Client: The target is the plasmid replication, integration and excision activator from Pseudonocardiales.

Target sequence: MAVPRGTRFEIEHDVVFPEGAAIVGPVTPDMEYVSNEDKARGKQPKQKIDEQTGLPQWKVTVTDPSAEKDRDKSVTVTLLDRVQPVPPPAVMQGFDFRPVLFEGLTVEPRVMGEKFKYQGWALRATGMREPKGATNSRPTQNKGAGQGSSEQKAA

Starting minibinder: NPELQGVLQDLLEILEEFKDPDDDEDLLDDIAEIRRLLAGGNPEAQQRFIVRFFKRIRHPEHRYPRRASQ

Here is the predicted structure of the unmutated complex.
């Protein structure tokens, strides 16, 4: 059997982002490029579909605190979802910085770069949620009854 | 493990395209290690290498840029 190209390596979020990750900016649809010639013919851009899953592609810019340089702290993650993924809340009003934990994260070897090419990785995920340690997901629960929290039940 | 083999093979093909007679020693060392890991077939060793290689290559100081010919 021939070795498949485009193999995706499943990898844990904490391995890729050992010091955490945060979304900067919006989740946008990953659109096909439409040339000026095709625009003149009335062609409109279509959202890319991931050939392996059949799901629409979305993009989000992610900053990685473990990187040293500002420009090298940004990486694009492709999200695979039938509907537009909703990012976690921002850490503060007016500051578009959203700590995130990626679900279903994979990496694929790629040639990256525009001016100078280099070996890099395409990052894909199937979900997003709040990181456990980055947010207090506890509601305004009262412990007056000595029962831990009223939200300890599943539901 | 075909997934680990596939990722290593893809890495090897990319790095081989970057290879050039004046390549630095680190690129050639990585190519040789990937070939060794593919031949050995040990999934734990393969996974450890992929993770370490991913972490190293994400940082700019460890990239393998394509070099212009002279």
């Amino acid at each position: 059997m021939a070795v498949p190209r485009g193999t995706r390596f499943e990898i844990e979020h904490d391995v890729v982002f050992p010091e955490g990750a945060a979304i900067v900016g919006p989740v946008t649809p990953d659109m096909e490029y439409v040339s000026n010639e095709d625009k003149a013919r009335g062609k409109q851009p279509k959202q890319k579909i991931d050939e392996q899953t059949g799901l629409p592609q979305w993009k989000v810019t992610v900053t990685d605190p473990s990187a040293e340089k500002d420009r090298d702290k940004s990486v694009t993650v492709t999200l695979l979802d039938r509907v537009q993924p909703v990012p976690p809340p921002a850490v503060m009003q007016g500051f578009d910085f959203r700590p995130v934990l990626f679900e279903g994260l994979t990496v694929e070897p790629r040639v990256m770069g525009e001016k100078f090419k280099y070996q890099g990785w395409a990052l894909r995920a199937t979900g997003m949620r709040e990181p456990k340690g980055a947010t207090n997901s506890r509601p305004t629960q009262n412990k007056g009854a000595g029962q831990g929290s009223s939200e300890q039940k599943a539901a | 493990n075909p997934e680990l083999q596939g990722v290593l093979q893809d890495l090897l093909e990319i790095l081989e395209e970057f290879k050039d007679p004046d390549d630095d020693e680190d690129l050639l060392d990585d190519i040789a290690e990937i070939r060794r890991l593919l031949a050995g077939g040990n999934p734990e060793a393969q996974q450890r290498f992929i993770v370490r290689f991913f972490k190293r290559i994400r940082h700019p100081e460890h990239r393998y840029p394509r070099r212009a010919s002279q």

Consultant: Every structure and every effect on binding described here comes from computation rather than experiment.

Client: What does Leu15Phe, in the binder's first helix, do?

Consultant: The modelled interaction gets far weaker. Leu15 rests against target Gln119, and with phenylalanine the binder cannot be placed reliably. The rigid ring may not fit there. The starting design remains the baseline.

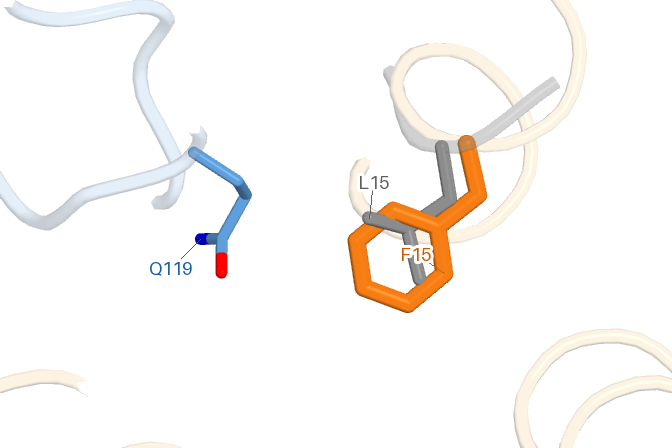
Leu15Phe, overlaid on the earlier pose near target Gln119, with the old side chain gray, the new one orange and target residues blue. Dashes in these pictures mark polar contacts in a single prediction; a bond that most other predictions lack is treated as absent in the text.

Client: And Pro65Arg, in the loop after the third helix?

Consultant: Predicted affinity is higher. Proline has no consistent partner, whereas arginine lies against target Tyr118, and neighboring binder Tyr64 gains a backbone-to-backbone hydrogen bond with target Gln119. Removing proline may free the loop to align with the target's strand. This design becomes the baseline.

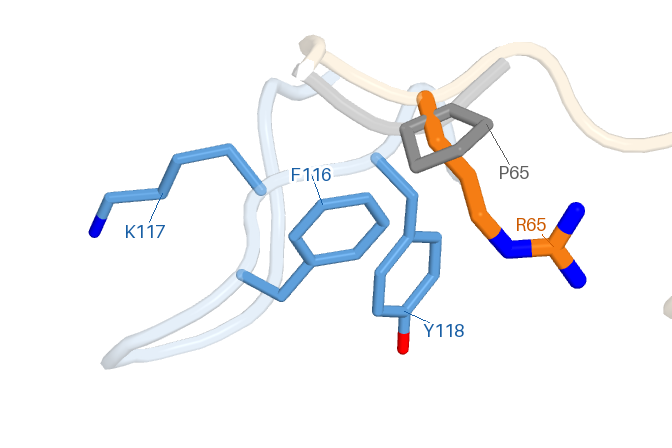
Pro65Arg with target Phe116, Lys117 and Tyr118.

Client: What about Val7Thr in the first helix with Phe53Tyr in the third?

Consultant: The modelled interaction gets stronger, and both carry forward. Tyr53 keeps the ring's contacts with target Gln119 and Trp121 and adds a hydrogen bond to that glutamine. Binder Thr7 still meets target Phe9 and Pro109, but trades target Thr7 for Trp121. Tyrosine's hydroxyl plausibly helps, though neither substitution can be credited alone.

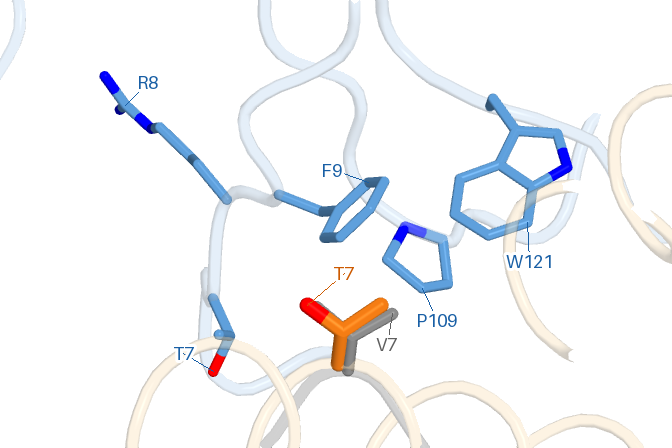
Val7Thr with target Thr7, Phe9, Pro109 and Trp121.

Client: How does Asp10Thr, in the first helix, fare?

Consultant: It gives higher predicted affinity and joins the baseline. Position 10 keeps touching target Pro109 but loses its hydrogen bond to the backbone of target Thr7, which the binder's own Thr7 now bonds to instead. An uncharged side chain with a methyl group may suit the nonpolar proline better than aspartate does.

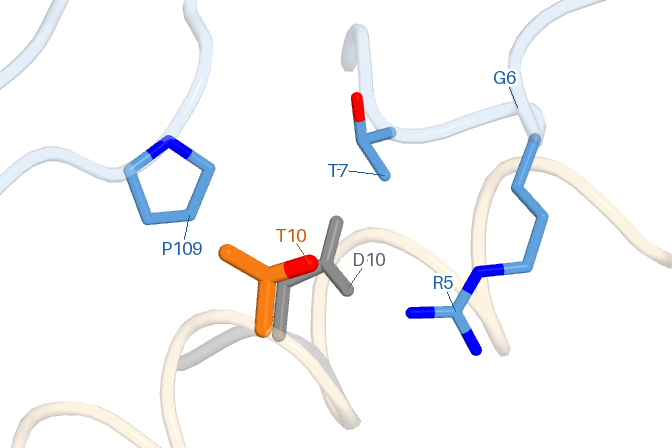
Asp10Thr with target Thr7 and Pro109.

Client: And Pro2Leu, at the start of that helix?

Consultant: Predicted affinity is about the same. Proline grazes target Gly6, and leucine only brushes target Arg5 and Gly6, probably burying too little surface to matter. Pro2 stays.

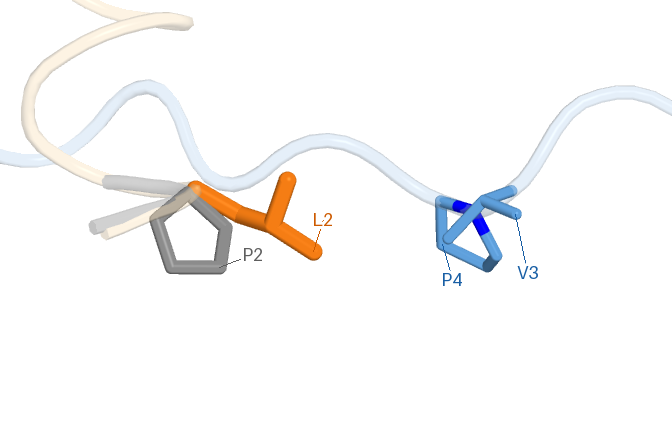
Pro2Leu with target Val3 and Pro4.

Client: Back in the loop, what does Arg65Phe do?

Consultant: The modelled interaction hardly changes, so Arg65 stays. Both side chains lie against target Tyr118, suggesting that positive charge is not essential here.

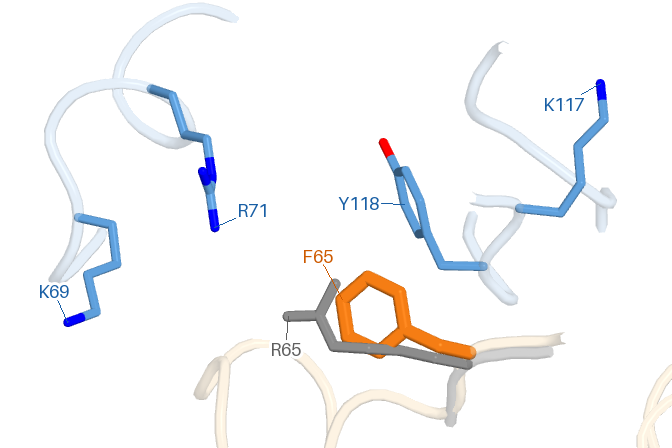
Arg65Phe with target Lys117 and Tyr118.

Client: What about Gln47Phe with Lys55Ile, both in the third helix?

Consultant: Predicted affinity is far lower, and neither is kept. In the baseline, Gln47 touches target Phe9 and Lys55 touches target Val15. Although those partners are nonpolar, this more hydrophobic design has no dependable bound arrangement, so contacts cannot show which substitution hurts.

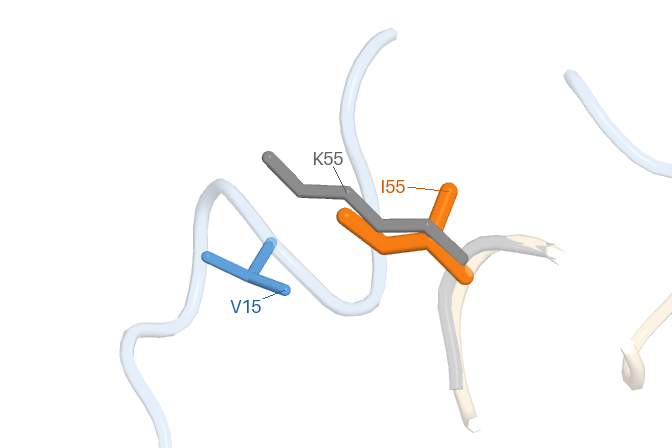
Lys55Ile, overlaid on the earlier pose near target Val15.

Client: And Phe18Ile in the first helix, with Gln47Ile?

Consultant: The modelled interaction gets weaker, so the baseline holds. Ile47 still meets target Phe9. Ile18 retains target Tyr118 and Gln119 but exchanges Val111 for Lys117. Elsewhere, contacts with target Trp121 and Tyr118 and a hydrogen bond to target Val15 are lost, while binder Glu61 approaches the like-charged target Asp72. Isoleucine may lack the ring's reach, but the two substitutions cannot be separated.

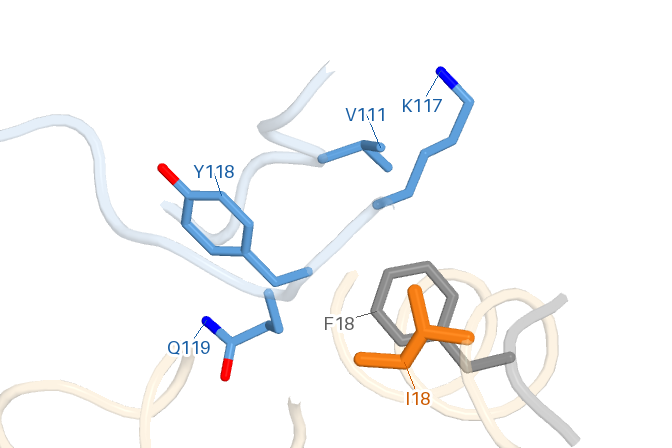
Phe18Ile with target Val111, Lys117, Tyr118 and Gln119.

Client: How does Val51Met with Tyr53Phe do in the third helix?

Consultant: This design has much lower predicted affinity and is set aside. Baseline Val51 sits against target Phe9, and Tyr53 hydrogen-bonds to target Gln119. Phenylalanine lacks the hydroxyl, and the longer methionine might crowd the interface, but without a trustworthy pose both explanations are guesses.

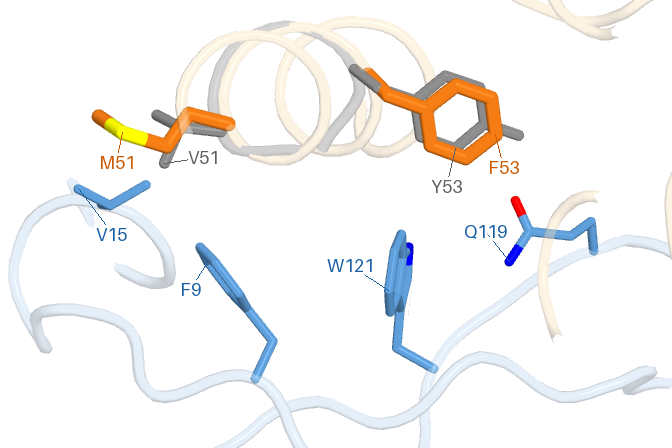
Val51Met and Tyr53Phe, overlaid on the earlier pose near target Phe9, Val15, Gln119 and Trp121.

Client: What about Glu17Leu, in the first helix?

Consultant: There is little change in predicted affinity. Neither residue engages the target consistently, and new contacts from binder Phe18 to target Lys117 and binder Phe54 to target Val15 bring no evident benefit. Glu17 stays.

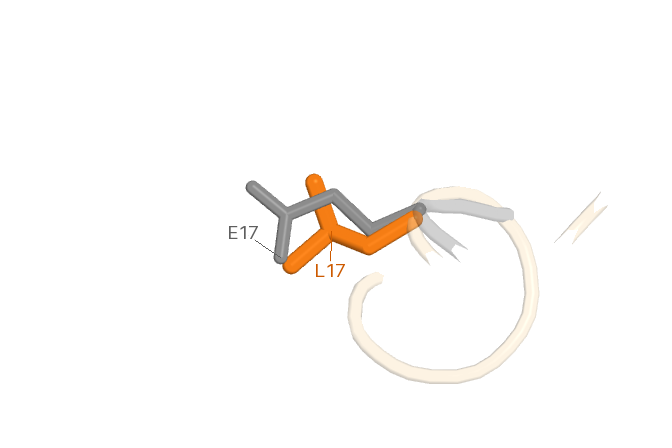
Glu17Leu, with no target residue close enough to draw.

Client: And the loop substitutions Glu61Ile and Tyr64Glu?

Consultant: Together they make the modelled interaction weaker, and both are dropped. Position 61 has no stable partner either way, while position 64 loses its backbone hydrogen bond with target Gln119. Binder Arg58 gains a salt bridge with target Asp64 but lets go of target Val15 and Pro18. Glutamate has the same backbone groups as tyrosine, so the lost bond suggests a shifted loop, which either substitution could cause.

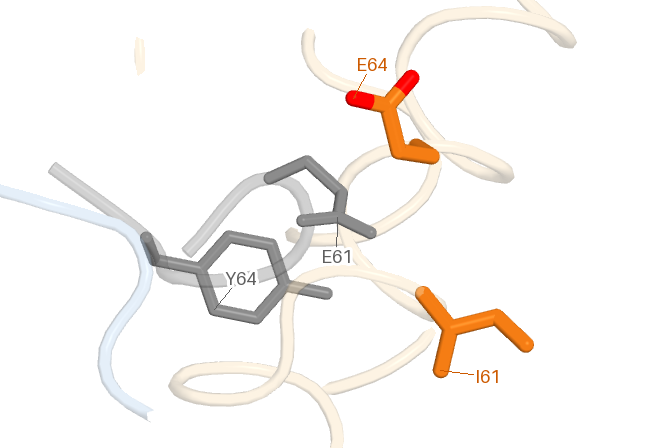
Tyr64Glu and Glu61Ile, with the old binder overlaid on the new pose and no target residue close enough to draw.

Client: What does Val51Ile do alone?

Consultant: The modelled interaction is essentially unchanged. Both branched side chains touch target Phe9, so the extra carbon seems tolerated without helping. Val51 stays.

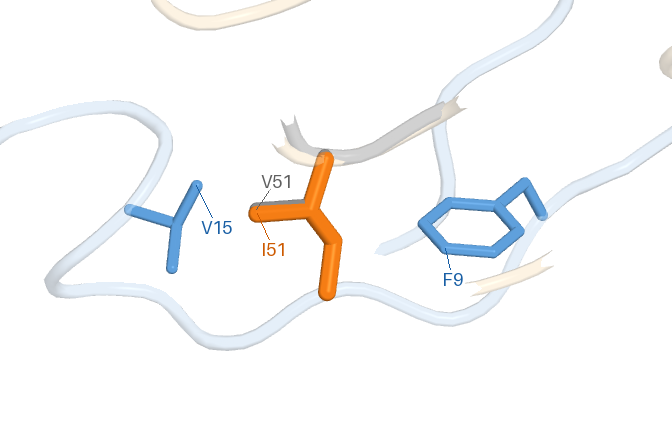
Val51Ile with target Phe9 and Val15.

Client: How about Gly6Leu with Phe18Leu, in the first helix?

Consultant: Predicted affinity is lower, so neither carries forward. Gly6 only skims the target, whereas Leu6 settles against target Arg5 and Gly6. Leu18, like Ile18, exchanges target Val111 for Lys117, and binder Arg58 again loses its bond to target Val15. The repeated pattern suggests the ring matters, though neither design isolates it.

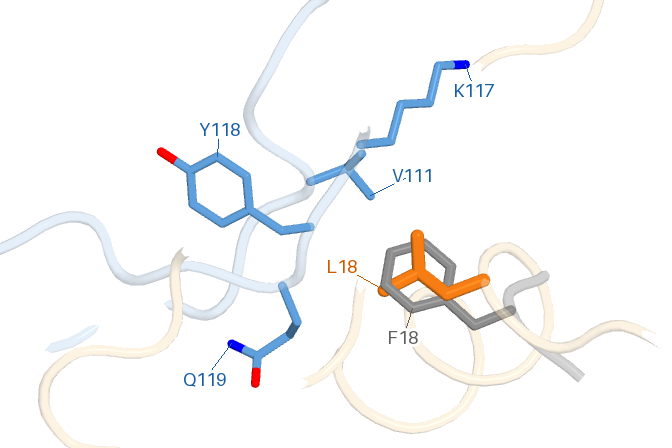
Phe18Leu with target Val111, Lys117, Tyr118 and Gln119.

Client: And Thr7Ile, in the same helix?

Consultant: The modelled interaction gets weaker. Isoleucine keeps target Phe9 and Pro109 and adds packing against target Thr7 and Arg8, but its side chain cannot hydrogen-bond to the target's backbone. That bond appears worth more than the extra packing, and threonine stays.

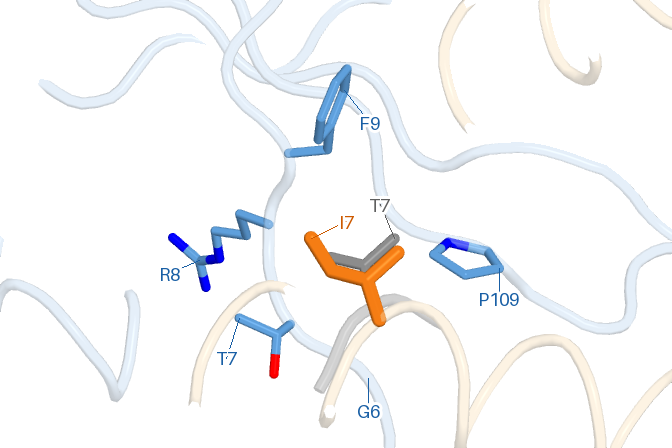
Binder Thr7Ile with target Thr7, Arg8, Phe9 and Pro109.

Client: What happens with His59Ala, in the loop?

Consultant: Predicted affinity stays roughly level. Neither side chain makes a lasting target contact, which probably explains why the ring is dispensable. The baseline keeps His59.

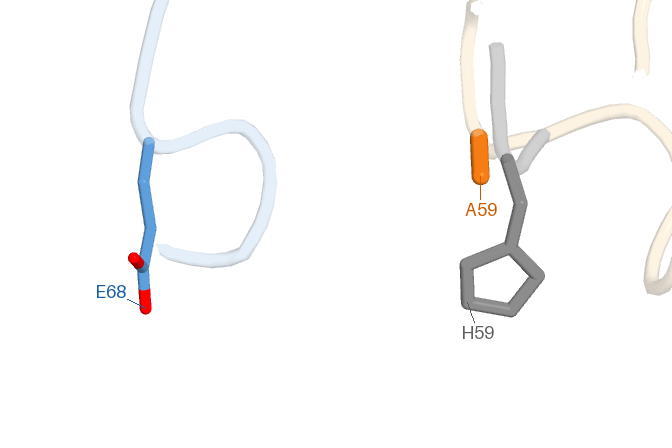
His59Ala with target Glu68.

Client: And Pro60Lys, next to it?

Consultant: That lowers predicted affinity, so Pro60 stays. Proline rests on target Glu68, while lysine finds no regular partner despite its complementary charge. Binder Arg58 loses its bond to target Val15, and packing is lost between binder Tyr53 and target Gln119 and between binder Arg63 and target Tyr118. Proline's rigidity may hold this stretch in place.

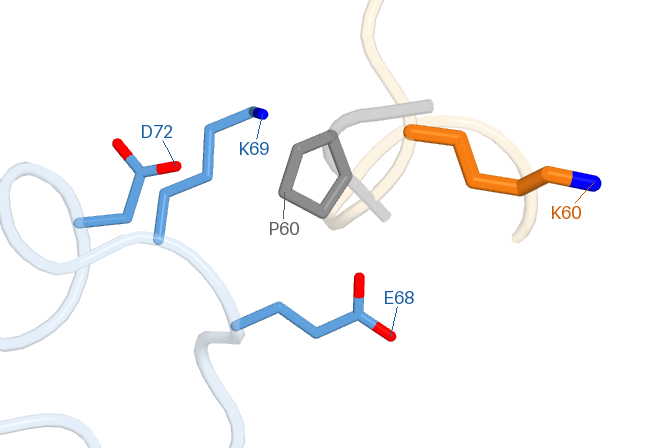
Pro60Lys with target Glu68, Lys69 and Asp72.

Client: Which design is best overall?

Consultant: The one carrying Val7Thr, Asp10Thr, Phe53Tyr and Pro65Arg. Its predicted affinity is far higher than the starting design's, and its interface is modelled with confidence.

Final sequence: NPELQGTLQTLLEILEEFKDPDDDEDLLDDIAEIRRLLAGGNPEAQQRFIVRYFKRIRHPEHRYRRRASQ

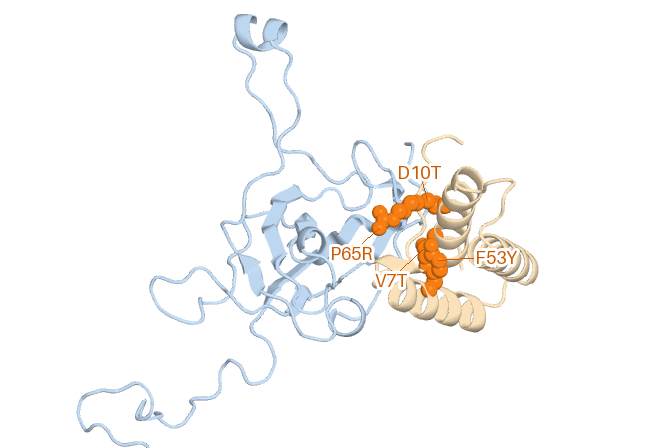
The final complex, with the target pale blue, the binder pale orange and side chains that differ from the start as orange spheres.

Client: What does this target want from a binder?

Consultant: The predictions favor a largely nonpolar face on two helices. Binder Leu4, Ile50 and Val51 gather around target Phe9, with isoleucine also tolerated at 51. Binder Leu11, Ile14, Leu15 and Phe18 cover the surface formed by target Pro109, Val111 and Gln119, while binder Phe54 meets target Ile11, Val16, Val107 and Trp121.

They also favor well-placed hydrogen bonds: binder Thr7 and Arg58 to the backbones of target Thr7 and Val15, respectively, and binder Tyr53 to target Gln119. Threonine is preferred to aspartate at 10. The binder's loop does best with proline at 60, arginine or phenylalanine at 65 against target Tyr118, and the backbones of Tyr64 and Arg66 paired with target Gln119 and Lys117.

The predictions disfavor phenylalanine at binder position 15, isoleucine at 7 and lysine at 60. Paired substitutions argue, less certainly, against removing the ring at 18, making 47 and 55 hydrophobic together, combining Met51 with Phe53, or combining Ile61 with Glu64. Adding leucine at the fringe, at 2 or 17, brings no predicted gain.